# Mutational analysis of a minibinder against a bacterial DUF2384 domain-containing protein

Target, a bacterial DUF2384 domain-containing protein: MSAAVQRTLADLRDKGRLHSEDIADILSVAPAMVARWMRGEVAPDLGTRTAIGQLHYIVERLAATRTPQEVASWLHDAHPDFKGSGAMDLIRRGRITDVLAAVERLSPERSA

Starting binder: SSSETVREIRAVIPLFRYLLRWFDEILAEDDGSTEGDKIEVLSFLPPLFLSLLREVEERRRRRQ

A model of the two together, with the target as the first chain:
């Protein structure tokens, strides 16, 4: 299995406080399977790897200006922008574009 | 509104670029990767990108 997947899972844990149980819930897999991915014992399938990459992108964007605790809070806590849902709930339900739009709104303009 | 739609589109494009680079790393690091693995990725990501854009458009219509 590629080291890139293992590094990505470690980043989710370290930068977003997303442990095996959290990742498993979002991806609808057993927590033990996530732990096996983290140890390099088995590779996730293409669709699952894609979902991991999507989640990693979101965590990386948030972590640019946030501590791991703040990233975890942003992902878990209810937001008025999501009508009381949390970002993790939206991702689990396939609403990743709502979460992406919210993350993009947090970015300052690059050109002036 | 159209500003929300633009923001949603602006967010999808960088994600797609990110995923392309990330998969390139995976395939480069996997000594056992094959033409089949590369074809699978190239077949999967464009339809995914289009489905994300369709989701944006569907939400735009519902906001009408």
């Amino acid at each position: 299995m590629s080291a890139a997947v293992q590094r990505t899972l470690a980043d989710l844990r370290d930068k977003g406080r997303l442990h095996s149980e959290d990742i498993a819930d979002i991806l609808s897999v057993a927590p033990a399977m996530v732990a096996r991915w983290m140890r390099g014992e088995v590779a996730p399938d293409l669709g699952t790897r894609t979902a991991i990459g999507q989640l990693h992108y979101i965590v990386e964007r948030l972590a640019a200006t946030r501590t791991p605790q703040e990233v975890a809070s942003w992902l878990h806590d209810a937001h008025p922008d999501f009508k009381g849902s949390g970002a993790m709930d939206l991702i689990r339900r396939g609403r990743i574009t709502d979460v992406l739009a919210a993350v993009e709104r947090l970015s300052p303009e690059r050109s002036a | 509104s159209s500003s929300e739609t633009v923001r949603e589109i602006r967010a999808v494009i960088p994600l797609f670029r990110y995923l392309l680079r990330w998969f390139d790393e995976i395939l480069a690091e996997d000594d056992g990767s094959t033409e089949g693995d590369k074809i699978e990725v190239l077949s999967f990501l464009p339809p995914l990108f289009l489905s994300l854009l369709r989701e944006v458009e569907e939400r735009r219509r519902r906001r009408q």

All structures were computed and all binding outcomes inferred from them; nothing was measured.

## Contacts along the binder's two helices

Modeling suggested that, upon the A11Q mutation, the binder gained affinity for the target. Alanine, in the binder's first helix, had packed against target L100 and E104, whereas glutamine touched only E104. A longer polar side chain may suit that charged neighbor, although the contacts did not clearly explain the gain. This variant became the reference.

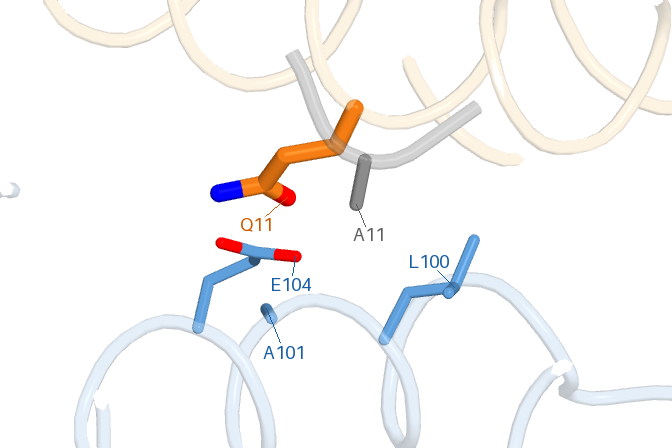
A11Q near target L100, A101 and E104, with the old side chain in gray, the new one in orange and target residues in blue. Here and below, any dashes link polar atoms that lie close in one sampled model; the text follows the consensus of the predictions, so the two can differ.

Predicted binding after F49H, in the second helix, was greatly reduced. The phenylalanine had made no consistent target contact, yet the variant could not be placed on the target with confidence. The nonpolar ring may have supported the binder's own fold, and it was retained.

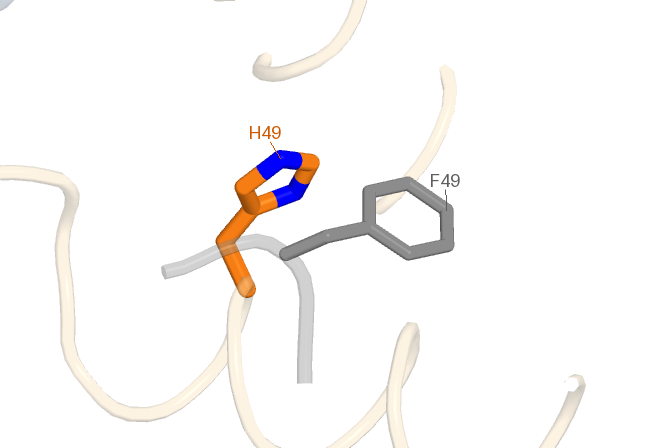
F49H overlaid on the earlier design's pose, with no target residue near enough to be drawn.

L48V left the binder's modeled hold on the target about as it was. Both leucine and the shorter valine packed against target T50, so this second-helix site appeared to accept either aliphatic shape. The reference was unchanged.

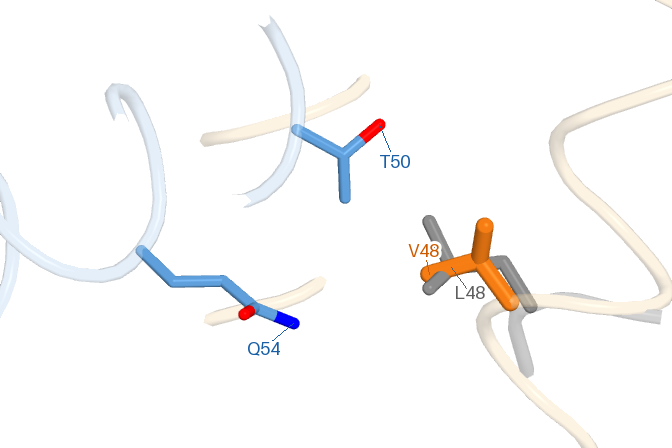
L48V beside target T50 and Q54.

Upon L15F, the models indicated, the binder lost much of its affinity. Leucine had nestled among target Q54, Y57 and L100, and with phenylalanine no reliable binding arrangement emerged. The rigid ring was probably too bulky for that space, and the mutation was discarded.

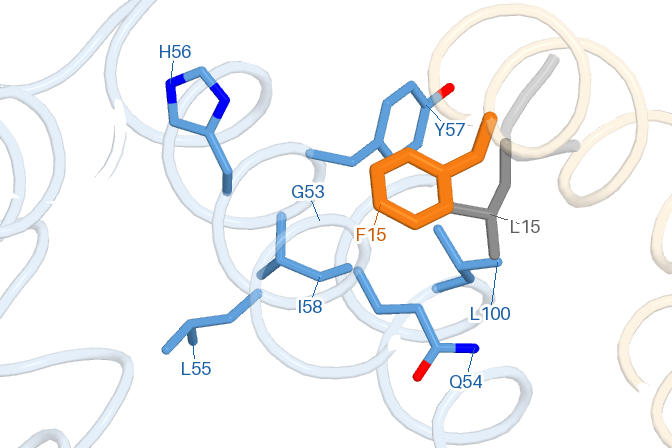
L15F overlaid on the earlier design's pose, among target residues including Q54, Y57 and L100.

Computed binding after F44I+R59I was also far weaker, and the complex became uncertain. In the binder's second helix, F44 had rested on target L46 and T50, while R59 had touched T97 and formed a salt bridge with D98. Isoleucine offered neither a ring nor a charge, but the loss could not be assigned to either mutation. Neither was kept.

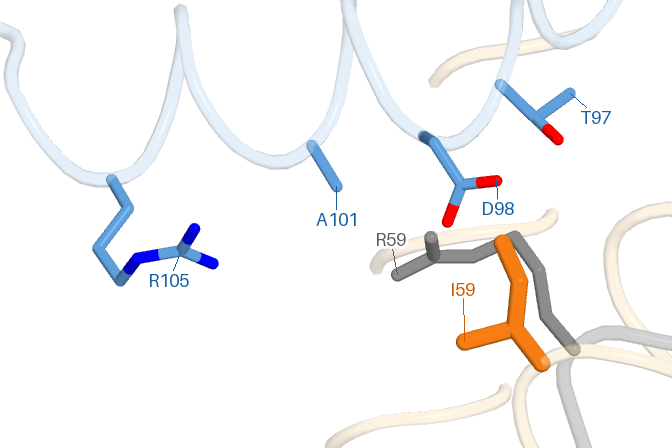
R59I near target T97, D98, A101 and R105.

## The first helix and the target's N-terminal edge

E29M left the predicted hold much looser than that of the reference. Glutamate, toward the end of the binder's first helix, had formed a hydrogen bond with the backbone of target A4 and a salt bridge with target R7. Methionine merely lay against those residues and was not adopted. Nonpolar contact was apparently a poor substitute for a carboxylate at the start of the target's helix, where exposed backbone amides favor negative charge.

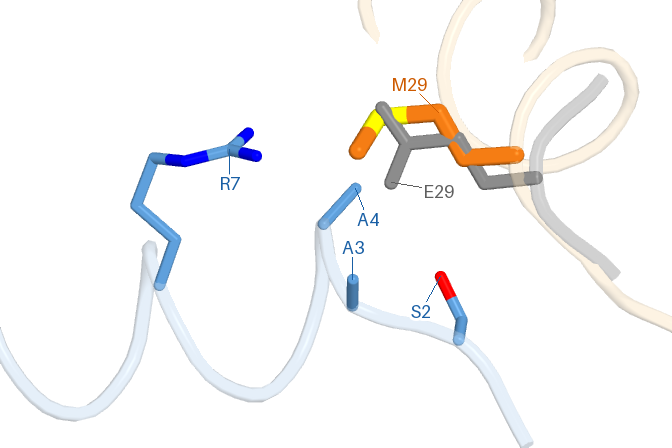
E29M beside target S2, A3, A4 and R7.

Modeling suggested that L15Y cost the binder a large part of its affinity, so leucine remained. Its packing against target Q54, Y57 and L100 again gave way to an unresolved placement. With or without a hydroxyl, an aromatic ring seemed too large here.

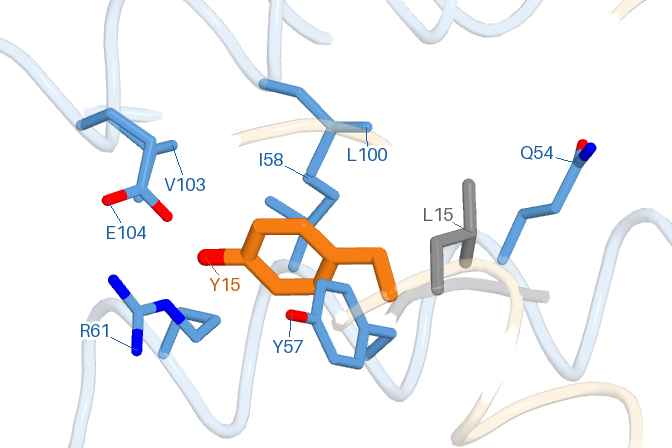
L15Y overlaid on the earlier design's pose, among target residues including Q54, Y57, L100 and E104.

Binding after E25Q+E29H was predicted to be reduced. Binder position 25 only grazed the target before and after the change, while histidine at 29 gave up glutamate's bonds to target A4 and R7 for glancing contact. Position 29 was the likelier cause, although this step did not separate the mutations. The pair was set aside.

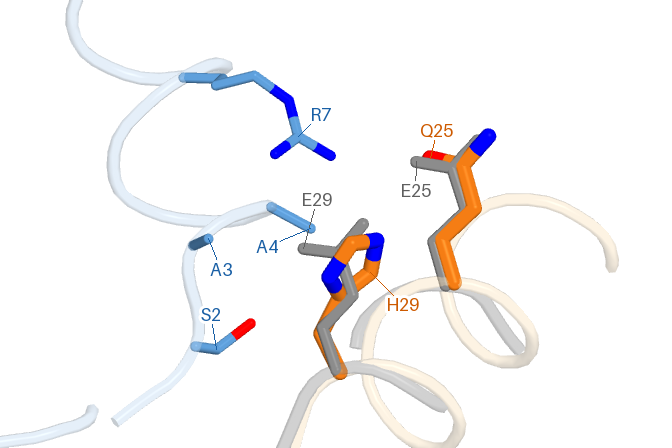
E25Q+E29H near target S2, A3, A4 and R7.

E25I left the expected hold essentially as it was and was not carried forward. Glutamate had brushed target S2, A4 and R7, and isoleucine likewise only skimmed A4 and R7. Unlike its neighbor at 29, this binder residue seemed not to need its charge.

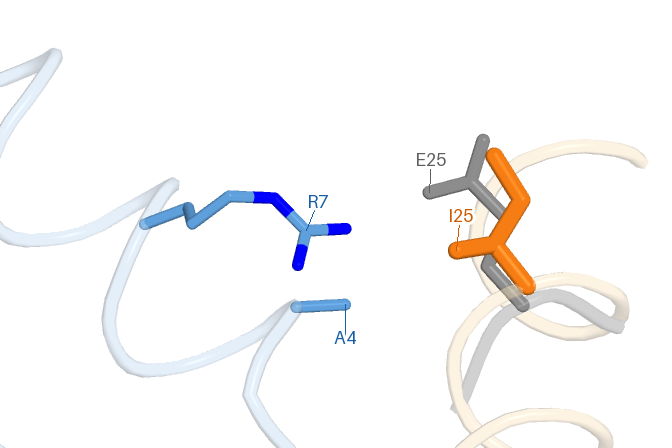
E25I near target A4 and R7.

## The aromatic face and its surroundings

Upon W22F, the binder gained affinity in the models, and the variant became the reference. Tryptophan, in the first helix, had packed against target A4, V5, T8, I52 and G53 and hydrogen-bonded to the backbone of R49. Phenylalanine gave up that bond and the V5 contact but kept the other packing, while binder E25 gained a salt bridge with target R7. The smaller ring may have seated more easily between the target's helices.

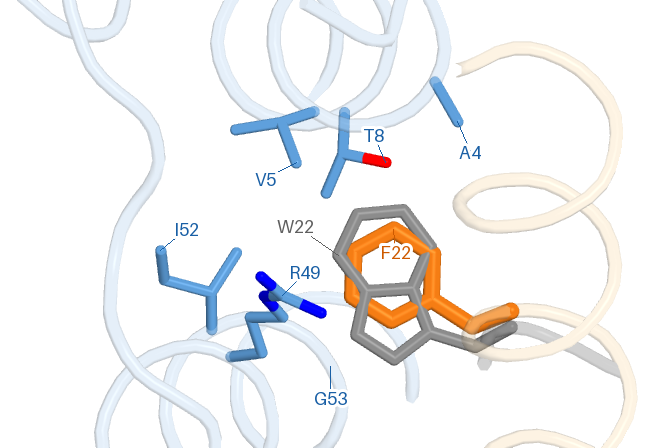
W22F among target A4, V5, T8, R49, I52 and G53.

Predicted binding after E25D was about unchanged, and the reference stood. The shorter aspartate lost the salt bridge with target R7 and only brushed target S2 and A4. That newly formed bridge therefore seemed to contribute little, consistent with the earlier tolerance of isoleucine.

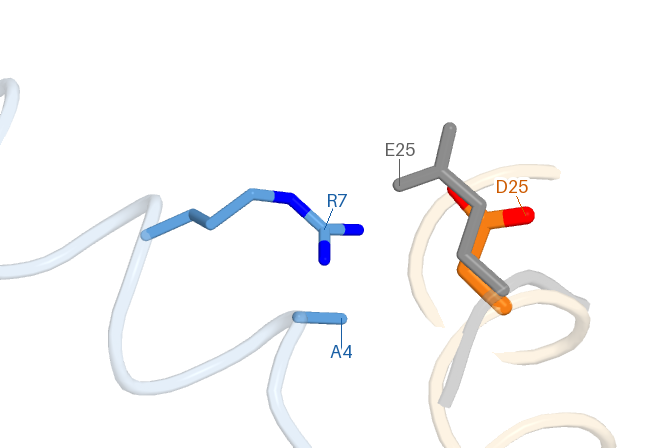
E25D near target A4 and R7.

F44H+R62A tightened the modeled hold, and both mutations entered the reference. Histidine packed against target L46, as phenylalanine had. Near the binder's C-terminus, alanine made no lasting contact, which removed the arginine's salt bridge with target D98 but also its proximity to the like-charged target R95. Packing also appeared between binder F23 and target L46 and between binder L52 and target T97. Relief of repulsion may have helped, but neither mutation could be credited alone.

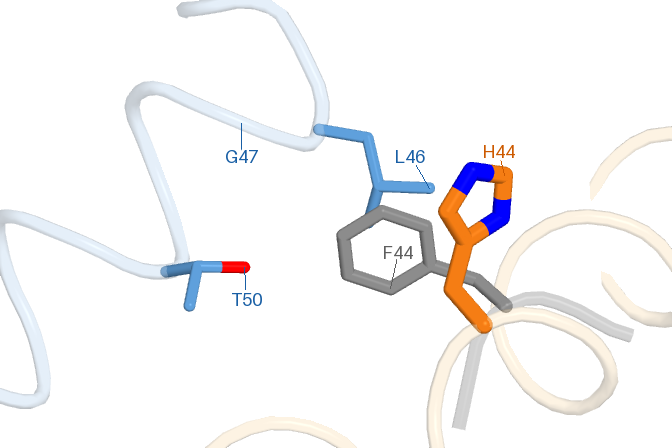
F44H beside target L46, G47 and T50.

Modeling suggested that, upon L52N, the binder lost affinity, and the mutation was dropped. Asparagine still touched target T97, as leucine had, but binder L48 lost its contact with target T50. A nonpolar side chain probably kept this stretch of the second helix better seated.

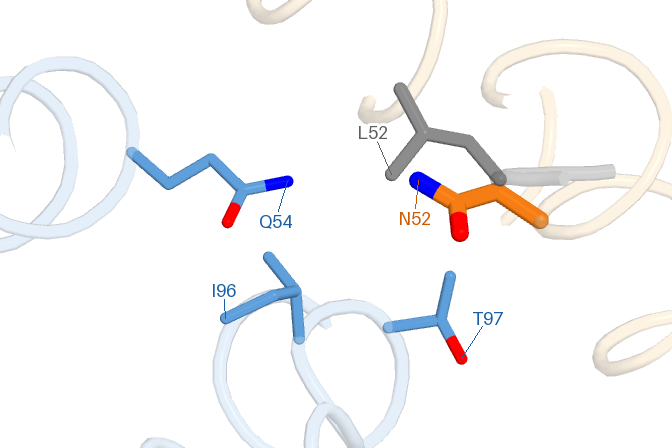
L52N near target Q54, I96 and T97.

Computed binding after F22R was sharply reduced. Phenylalanine had rested on target T8 and G53, whereas arginine found no stable partner, and binder F23 lost its packing against target L46 and R49. A flexible, charged side chain appeared ill suited to a site that had accommodated both aromatic rings. Phenylalanine was retained.

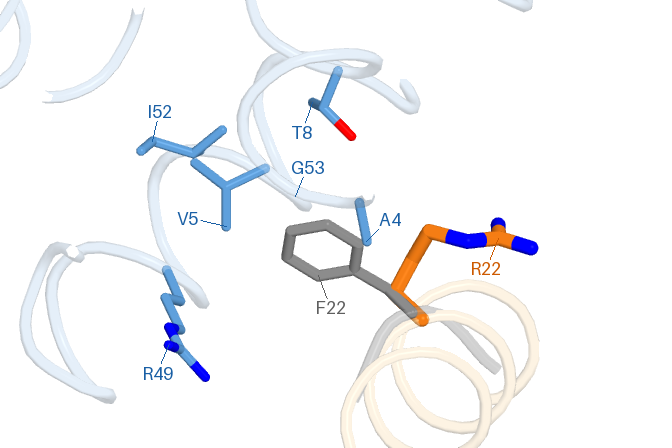
F22R among target A4, V5, T8, R49, I52 and G53.

## The margins of the interface

E29L left the predicted hold looser and was not kept. In the reference, glutamate hydrogen-bonded to target S2 and the backbone of A3 and A4, and paired with target R7. Leucine only packed against A4. As with methionine and histidine, the loss was consistent with a need for the carboxylate.

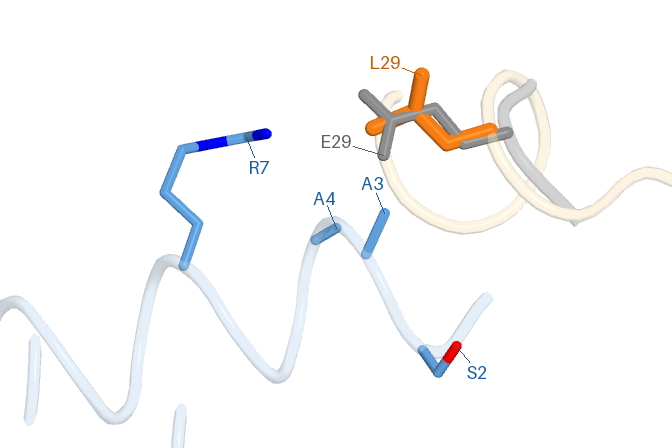
E29L beside target S2, A3, A4 and R7.

Upon E55D, the models suggested, the binder retained its affinity, and the reference stayed in place. Glutamate, in the second helix, had touched target R95 and hydrogen-bonded to the T97 side chain and the backbone of I96 and T97. Aspartate only packed against T97, and binder E58 lost its salt bridge with R95. The contacts did not explain why these losses cost so little.

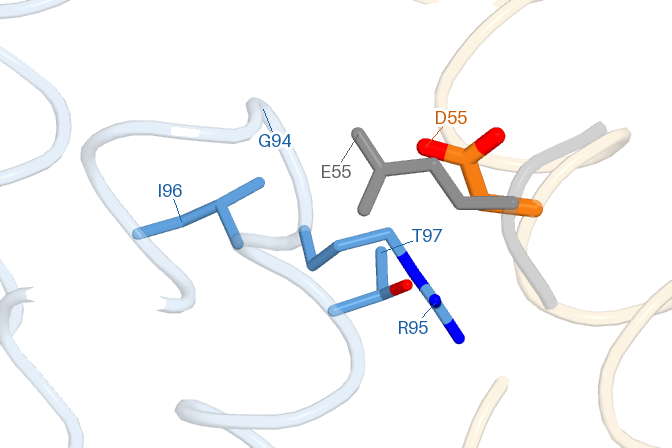
E55D near target G94, R95, I96 and T97.

Predicted binding after E4R was likewise about unchanged, and the mutation was not adopted. Neither side chain, near the binder's N-terminus, made a persistent target contact, which probably explained the tolerance of reversed charge.

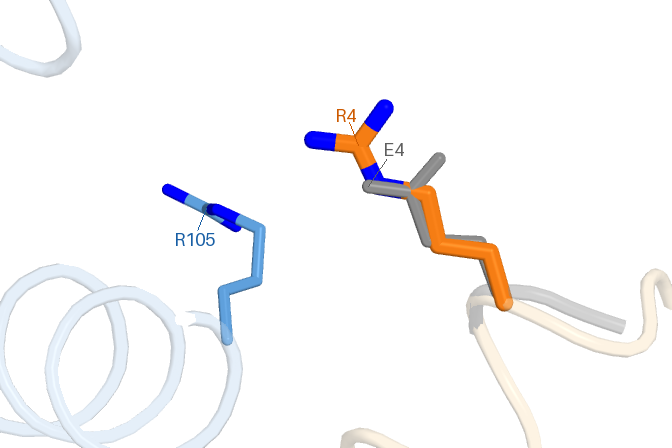
E4R with target R105.

## The interface as a whole

The best design carried A11Q+W22F+F44H+R62A. It was predicted to bind far better than the starting binder, with a confidently modeled interface.

Final binder: SSSETVREIRQVIPLFRYLLRFFDEILAEDDGSTEGDKIEVLSHLPPLFLSLLREVEERRRARQ

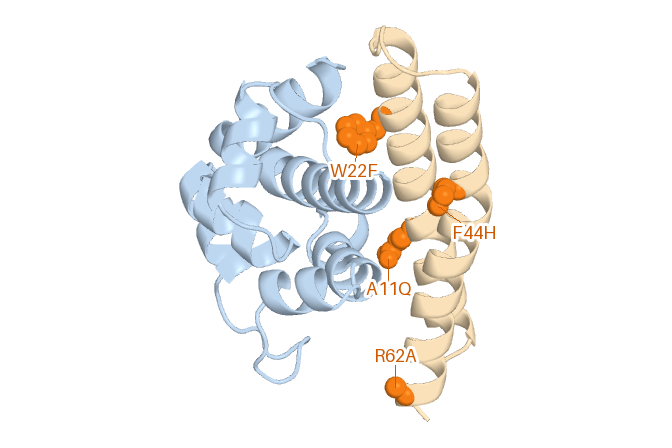
The final complex, with the target in pale blue, the binder in pale orange and side chains that differ from the start as orange spheres.

The predictions favored a largely nonpolar face on the binder's first helix, with side chains of fitting size. Position 15 called for leucine against target Y57 and L100, and position 22 for an aromatic ring over target T8 and G53, preferably phenylalanine. Binder Y18, L19 and F23 extended this face across the target helix from L46 to Y57, but were never varied. Polar residues were favored at either side: glutamine at binder position 11 beside target E104, and especially glutamate at 29 against the target's N-terminal residues and R7.

On the binder's second helix, the predictions favored leucine at 52 against target T97, an aliphatic residue at 48 against target T50, and histidine at 44 together with alanine at 62. Binder R59 kept its salt bridge with target D98, although its individual value was not established. Binder positions 4, 25 and 55 tolerated the single mutations tried. The changes to avoid, according to the models, were aromatic bulk at 15, arginine at 22, loss of the carboxylate at 29, asparagine at 52, the F44I+R59I pair, and histidine at 49, a position that mattered even without steady target contact.